Mutating a minibinder against a bacterial Fic family protein

Target, a bacterial Fic family protein: MKELKIFYFDLPHAIQVHDMIIEISGGMPGYDADKVRMLESTLAHIQNDLYYPTFLDKIAHLLYSINKSHAFFDGNKRSSLALSAYLLQINGYDYCITDFILRMENIVVWVADNKIEKDLLKDIIEDIIMEQERESVQLALIHALSLKCDT

Starting minibinder: MEEFDEIDEEELRERAMEFLEEMQELKRNGKLEEAYELALDFIDELEEYRDDEDYEKVFQAAYSMTFMYRLYRKVKHNGRIYFVFLRLRR

In silico complex, binder last:
Amino acid sequence: MKELKIFYFDLPHAIQVHDMIIEISGGMPGYDADKVRMLESTLAHIQNDLYYPTFLDKIAHLLYSINKSHAFFDGNKRSSLALSAYLLQINGYDYCITDFILRMENIVVWVADNKIEKDLLKDIIEDIIMEQERESVQLALIHALSLKCDT
Amino acid sequence: MEEFDEIDEEELRERAMEFLEEMQELKRNGKLEEAYELALDFIDELEEYRDDEDYEKVFQAAYSMTFMYRLYRKVKHNGRIYFVFLRLRR
Repeated sequence: MKELKIFYFDLPHAIQVHDMIIEISGGMPGYDADKVRMLESTLAHIQNDLYYPTFLDKIAHLLYSINKSHAFFDGNKRSSLALSAYLLQINGYDYCITDFILRMENIVVWVADNKIEKDLLKDIIEDIIMEQERESVQLALIHALSLKCDT
Repeated sequence: MEEFDEIDEEELRERAMEFLEEMQELKRNGKLEEAYELALDFIDELEEYRDDEDYEKVFQAAYSMTFMYRLYRKVKHNGRIYFVFLRLRR
């Protein structure tokens, strides 16, 4: 049986991807030096299988952390999406990148707005990777958005 | 006895250094598609060394080049992808 190894990227390459996203879609380039160290720590921490035993645990935490960190002066939502796509690509999930970007557009906004928690985010990403649309996940999303909207 | 189909360490190091130098030169000259194709060839030819800690940074550079160019292409050729990034700007 072939062992599954998860491949990662580092902070310099994360910044390069971010810079490209700003170049193609606009906004203020650059990052906060102190907060970007937190991103560097996140990139190391997701490699620890004791805390993040599955690929879904790792990618969901990465997206969530980038989305909320404010490490970049602009484009944290865009970079959370693009860097998650990068992690997918280097781990053999090329086939779903287009679908991931399209389906996750509103999700990254709702994560930033505190409407979606990590467990639901994992389920949504799982559906994209498995090329499925589980009704239970869609209902959980509708429910989460209803609760956050009316309070 | 050494294995017939294994690349020796000196040759691997030389190919990795040559790859990095050539890829960076192509990028500096704006020849992004050529840099991308070079990175693809490197990954395909040397995939069995992907797990080697001594070459982790070289493979990260190659993967970064391929991801960035593929995403650039998607944005240029798929208006739906481009508009995702435009709408998320706000």

All structures and binding outcomes here are computed predictions, and none comes from an experiment.

1. R50K+Y63Q is predicted to bind worse than the starting design, which remains the parent. In a binder loop, Arg50 lies against target Phe7 and hydrogen bonds to the backbone of target Ile90, a residue that Tyr63 on binder helix 3 also touches. Neither replacement keeps a steady contact. Lysine preserves the charge, but may be a poor substitute for arginine's flat, hydrogen-bonding guanidinium group.

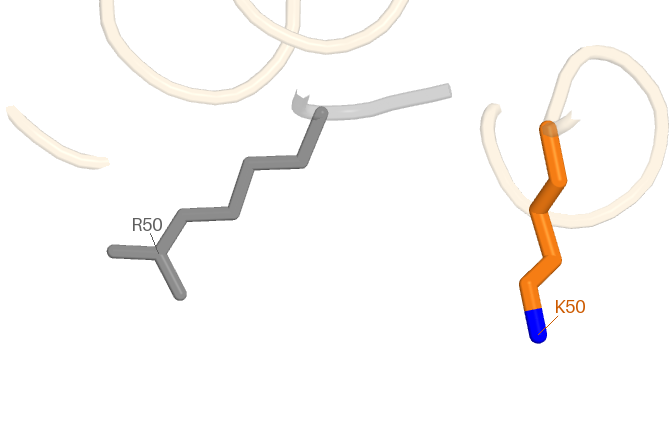
R50K, with the old binder laid onto the new pose, the old side chain gray and the new one orange; target residues, blue elsewhere, are too distant to draw. Here and below, any dashes link polar atoms that lie close in one sampled model; the text counts only contacts that most of the models share.

2. F83R+R89S gives a predicted gain and becomes the parent. Both sites are on binder helix 4. Position 83 has no lasting target contact before or after, while Ser89 keeps target Arg78 and gives up Gly26. Binder Tyr82 also picks up target Ile24. Removing a positive charge beside Arg78 could help, but the two mutations' effects cannot be separated.

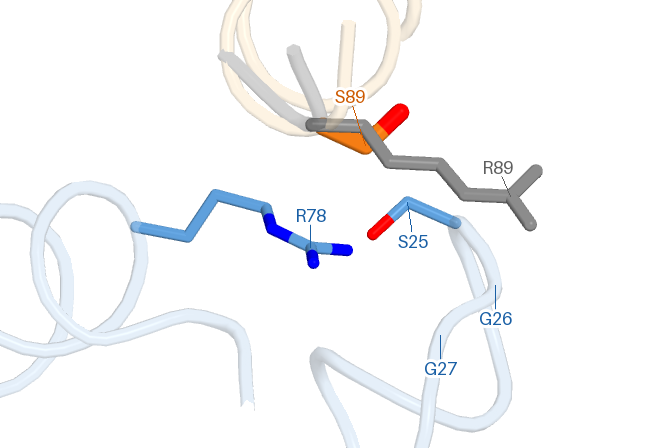
R89S beside target Ser25, Gly26, Gly27 and Arg78.

3. M1Q+R83H is predicted to be tolerated, with no real change, so the parent stays. Neither the binder's first residue nor position 83 engages the target steadily in either version, which fits a neutral result.

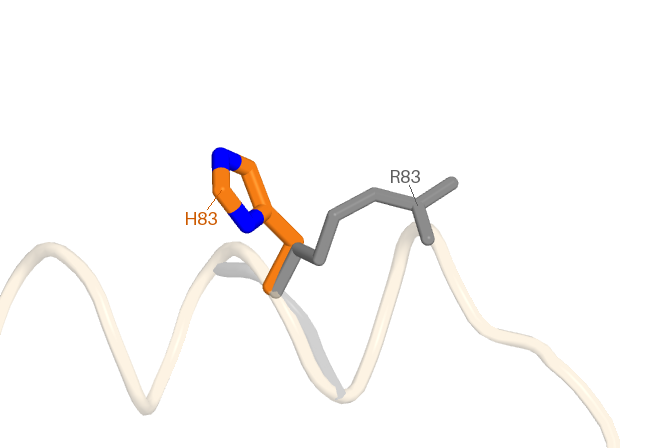
R83H, with no target residue near enough to draw.

4. M68I+S89E is a poorer predicted binder than the parent. On helix 3, Ile68 meets the same target residues as methionine: Gln16, Val17 and Met20. Glu89 only grazes target Arg78 despite their opposite charges, and binder Tyr82 and Phe85 lose target Ile24 and Leu81, respectively. A beta-branched residue may sit awkwardly in the helix, though either mutation could be responsible.

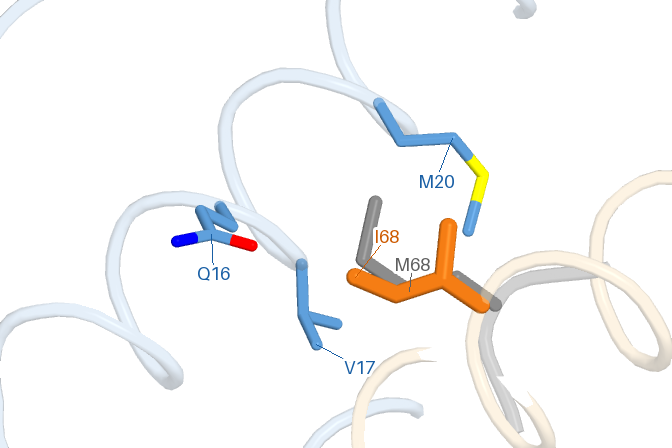
M68I with target Gln16, Val17 and Met20.

5. K74E+S89K brings a predicted loss. Binder Lys74 on helix 3 rests against target Ile97, presumably through its long aliphatic stem, and the shorter glutamate loses that contact. Lys89 reaches target Gly26, Gly27 and Arg78, but returns a positive charge to that arginine's neighborhood. Either change could be costly.

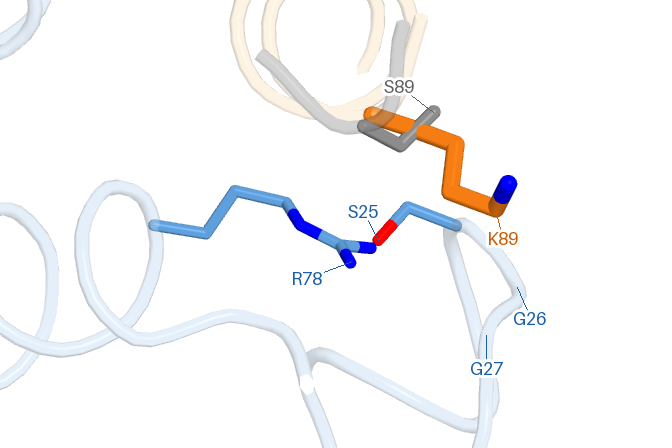
S89K near target Ser25, Gly26, Gly27 and Arg78.

6. R50L+L71K is predicted to be severely damaging. The variant cannot be placed reliably on the target, so only the old contacts offer clues. Leucine's side chain cannot reproduce binder Arg50's hydrogen bond to target Ile90. On helix 3, lysine puts a charge where Leu71 lay against target Met20, probably an expensive place to shed water.

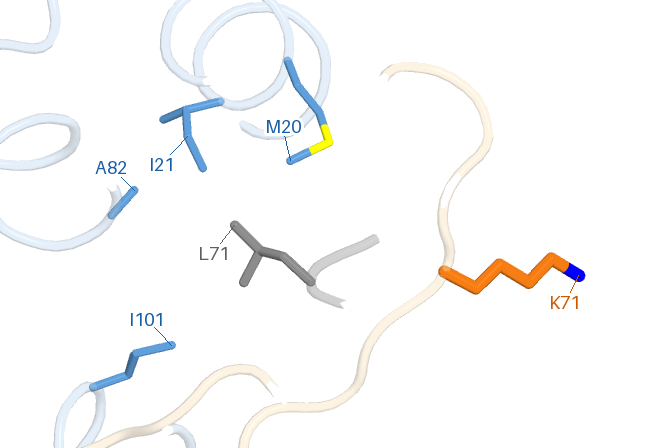
L71K laid onto the earlier design's pose, with target Met20, Ile21, Ala82 and Ile101.

7. Y63H+S64F is predicted to bind better and is carried forward as the parent. On helix 3, Ser64 touched only target His13, whereas Phe64 spans His13, Gln16 and Tyr86. His63 merely brushes target Tyr86, Gln89 and Ile90, and binder Met68 lets go of Gln16. A ring plausibly covers this partly aromatic patch better than serine, although neither mutation is tested alone.

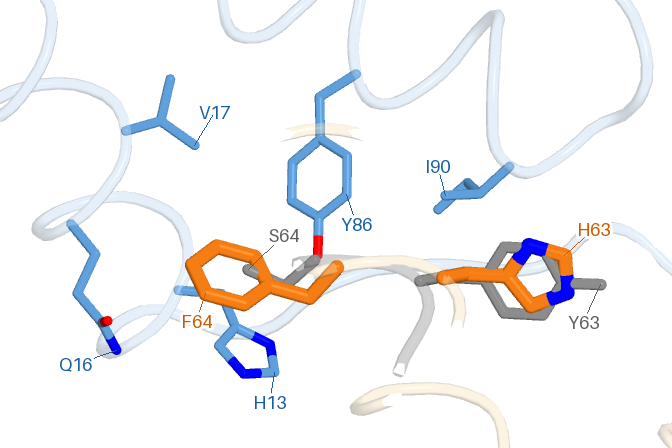
Y63H+S64F with target His13, Gln16, Val17, Tyr86 and Ile90.

8. R50K+F64L is inferior by the score. Binder Lys50 loses the hydrogen bond to target Ile90 and scarcely reaches Phe7, echoing trial 1. Leu64 keeps phenylalanine's target partners, though with a smaller, nonaromatic surface. Elsewhere, contacts from binder Met68, Lys74 and Tyr82 to hydrophobic target residues drop out, so the cost may be spread around.

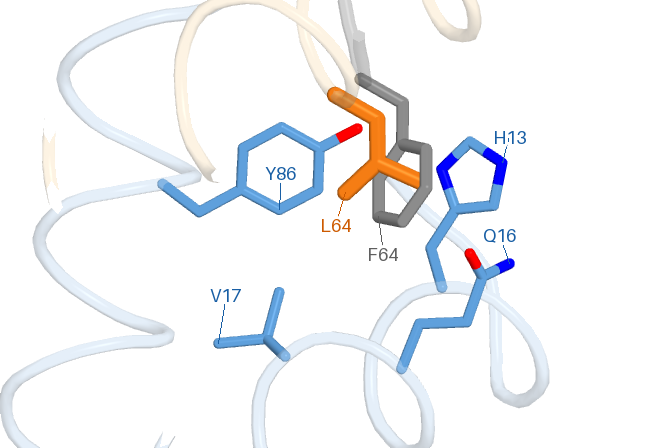
F64L among target His13, Gln16, Val17 and Tyr86.

9. F64L+M68K produces a large predicted loss. Binder Leu64 trades target Gln16 for Met20, while Lys68 keeps Met20 but loses Val17. The unchanged binder Arg50 also releases target Phe7 and Ile90. Since F64L accompanied a smaller loss in trial 8, a charge facing this nonpolar patch is a reasonable suspect, though an unproven one.

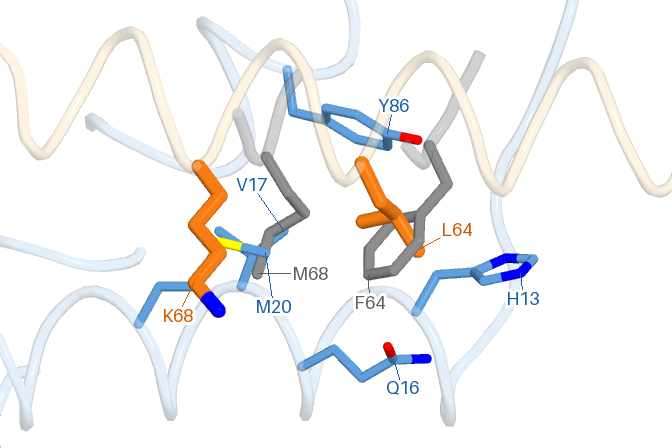
F64L+M68K with target His13, Gln16, Val17, Met20 and Tyr86.

10. F85D+L86N is predicted to bind far worse. On helix 4, Phe85 nestles among target Ile21, Arg78, Leu81, Ala82 and Ile101, while Leu86 just skims Ser25. Neither replacement holds a contact, and the binder shifts on the target. A small, charged aspartate is probably a poor match for that largely hydrophobic pocket, though Asn86 may contribute too.

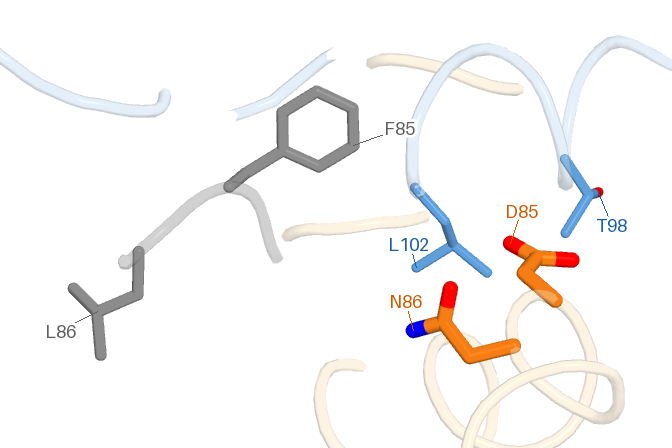
F85D+L86N, with the old binder laid onto the new pose and target Thr98 and Leu102 drawn.

11. Y82I+S89W is predicted to be damaging. Binder Ile82 loses tyrosine's contact with target Ile24, and Leu88 loses target Glu105. Trp89, however, covers target Gly26, Gly27 and Arg78 and hydrogen bonds to the Gly26 backbone. With contacts both gained and lost, the cause is unclear.

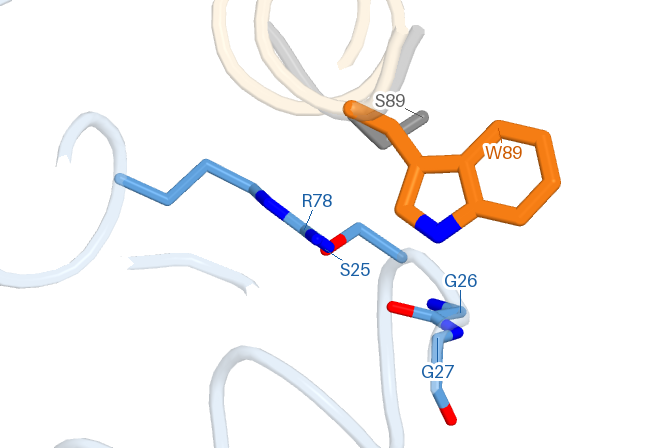
S89W alongside target Ser25, Gly26, Gly27 and Arg78.

12. Y82T+L88I comes out level with the parent by the score and is not kept. Binder Thr82 also loses target Ile24, while Ile88 retains leucine's target partners, Arg78, Glu105 and Val108, and adds Lys77. Either the Tyr82 contact matters little or the change at 88 offsets its loss.

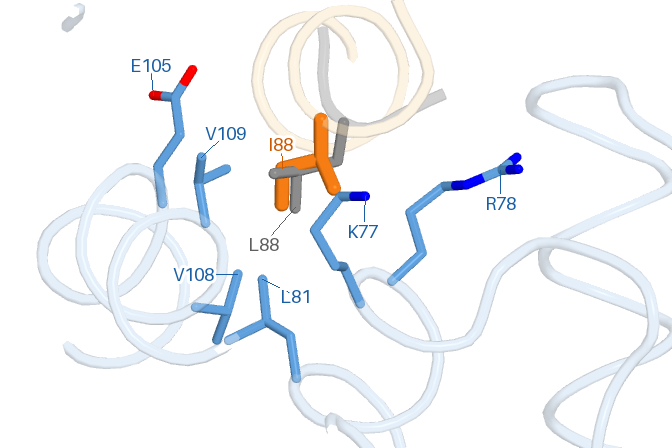
L88I with target Lys77, Arg78, Leu81, Glu105, Val108 and Val109.

13. R50Y+F64M makes a poorer predicted binder. Tyr50 preserves arginine's contacts with target Phe7 and Ile90, and Met64 keeps target His13 and Tyr86 while exchanging Gln16 for Val17. These local contacts explain little. Methionine's flexibility might matter, as might binder Lys74 and Ile81 parting from target Ile97 and Thr98.

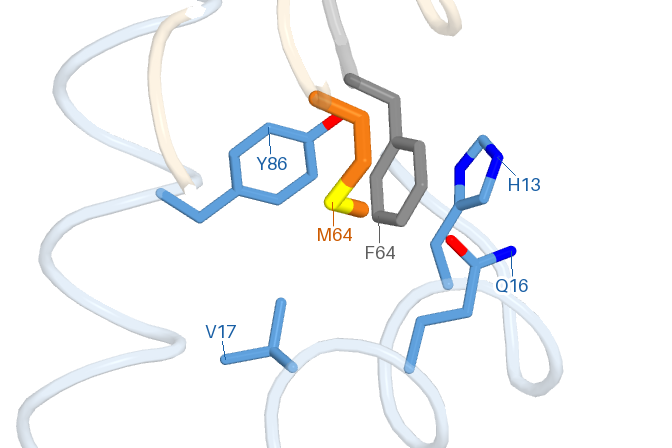
F64M beside target His13, Gln16, Val17 and Tyr86.

14. M68L+S89D yields neither a predicted gain nor a loss, and the parent stands. Binder Leu68 keeps target Val17 and Met20. Asp89 forms salt bridges with target Lys77 and Arg78 and hydrogen bonds to the backbone from Asn76 to Arg78, far more than serine offered. Repulsion from nearby target Asp74, or the cost of desolvating a carboxylate, may cancel the benefit.

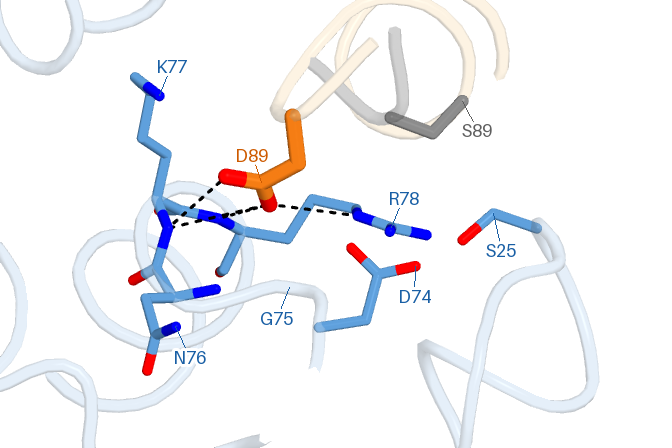
S89D with target Ser25 and the stretch from Asp74 to Arg78.

15. R50A+R83H is predicted to bind worse. Binder Ala50 still touches target Phe7 but loses the hydrogen bond to Ile90, while position 83 again has no steady partner. R83H belonged to a neutral pair in trial 3, which points tentatively to the loss of Arg50.

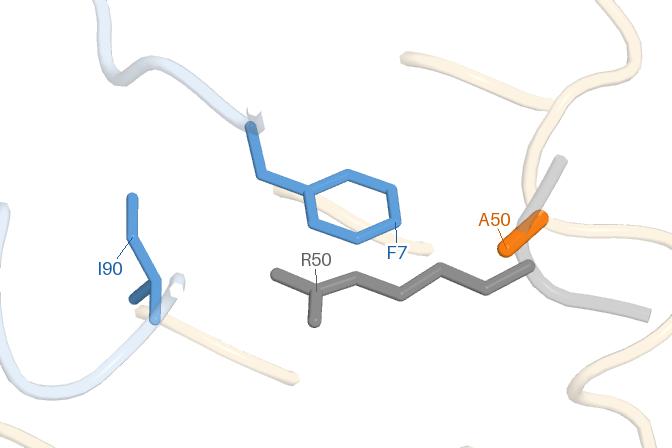
R50A with target Phe7 and Ile90.

16. R70H+L88F results in a predicted loss. On helix 3, Arg70's salt bridge to target Asp94 gives way to a hydrogen bond from His70 to target Gln89. Binder Phe88 adds target Lys77 and Val109 and a backbone hydrogen bond to Arg78, but binder Ser89 loses Arg78. The ring's wider reach may fail to repay the salt bridge, or its bulk may itself be unhelpful.

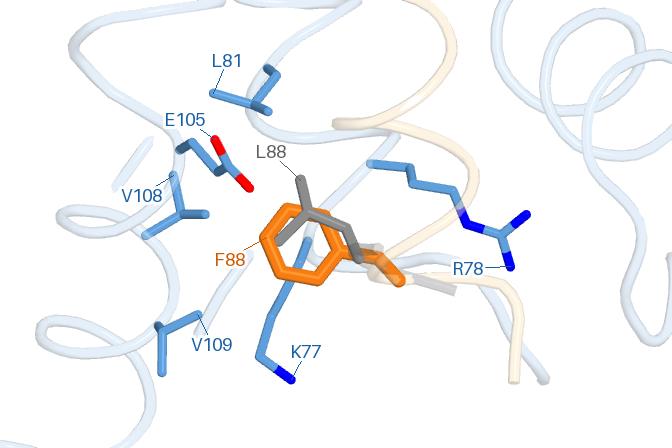
L88F among target Lys77, Arg78, Leu81, Glu105, Val108 and Val109.

The best design overall is the parent from trial 7, carrying Y63H+S64F+F83R+R89S. It is predicted to bind far better than the start, with a confidently modelled interface.

Final minibinder: MEEFDEIDEEELRERAMEFLEEMQELKRNGKLEEAYELALDFIDELEEYRDDEDYEKVFQAAHFMTFMYRLYRKVKHNGRIYRVFLRLSR

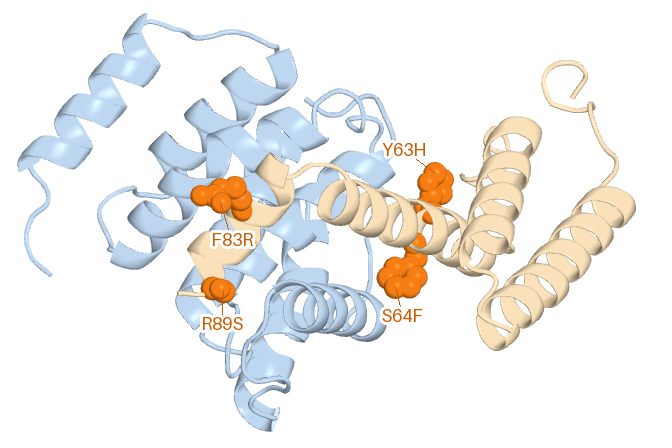
The final complex, with the target pale blue, the binder pale orange and side chains that differ from the start as orange spheres.

The predictions favor a hydrophobic face built from binder helices 3 and 4, although paired mutations make each position's preference an inference. They favor an aromatic residue at 64 against target His13 and Tyr86, methionine or leucine at 68 against Val17 and Met20, leucine at 71 against Met20, and phenylalanine at 85 in the pocket around Ile21 and Ile101. Leucine or isoleucine suits position 88. Binder Phe67, Val75, Ile81 and Val84 complete this face but were never varied.

Among the polar residues, the predictions favor keeping binder Arg50 at target Phe7 and Ile90, Arg70 paired with target Asp94, and Lys74 against target Ile97. Serine or aspartate is acceptable at binder position 89, where larger residues show no predicted advantage. Above all, they argue against charges at binder positions 68, 71 and 85, and against choosing a side chain simply because it makes more contacts.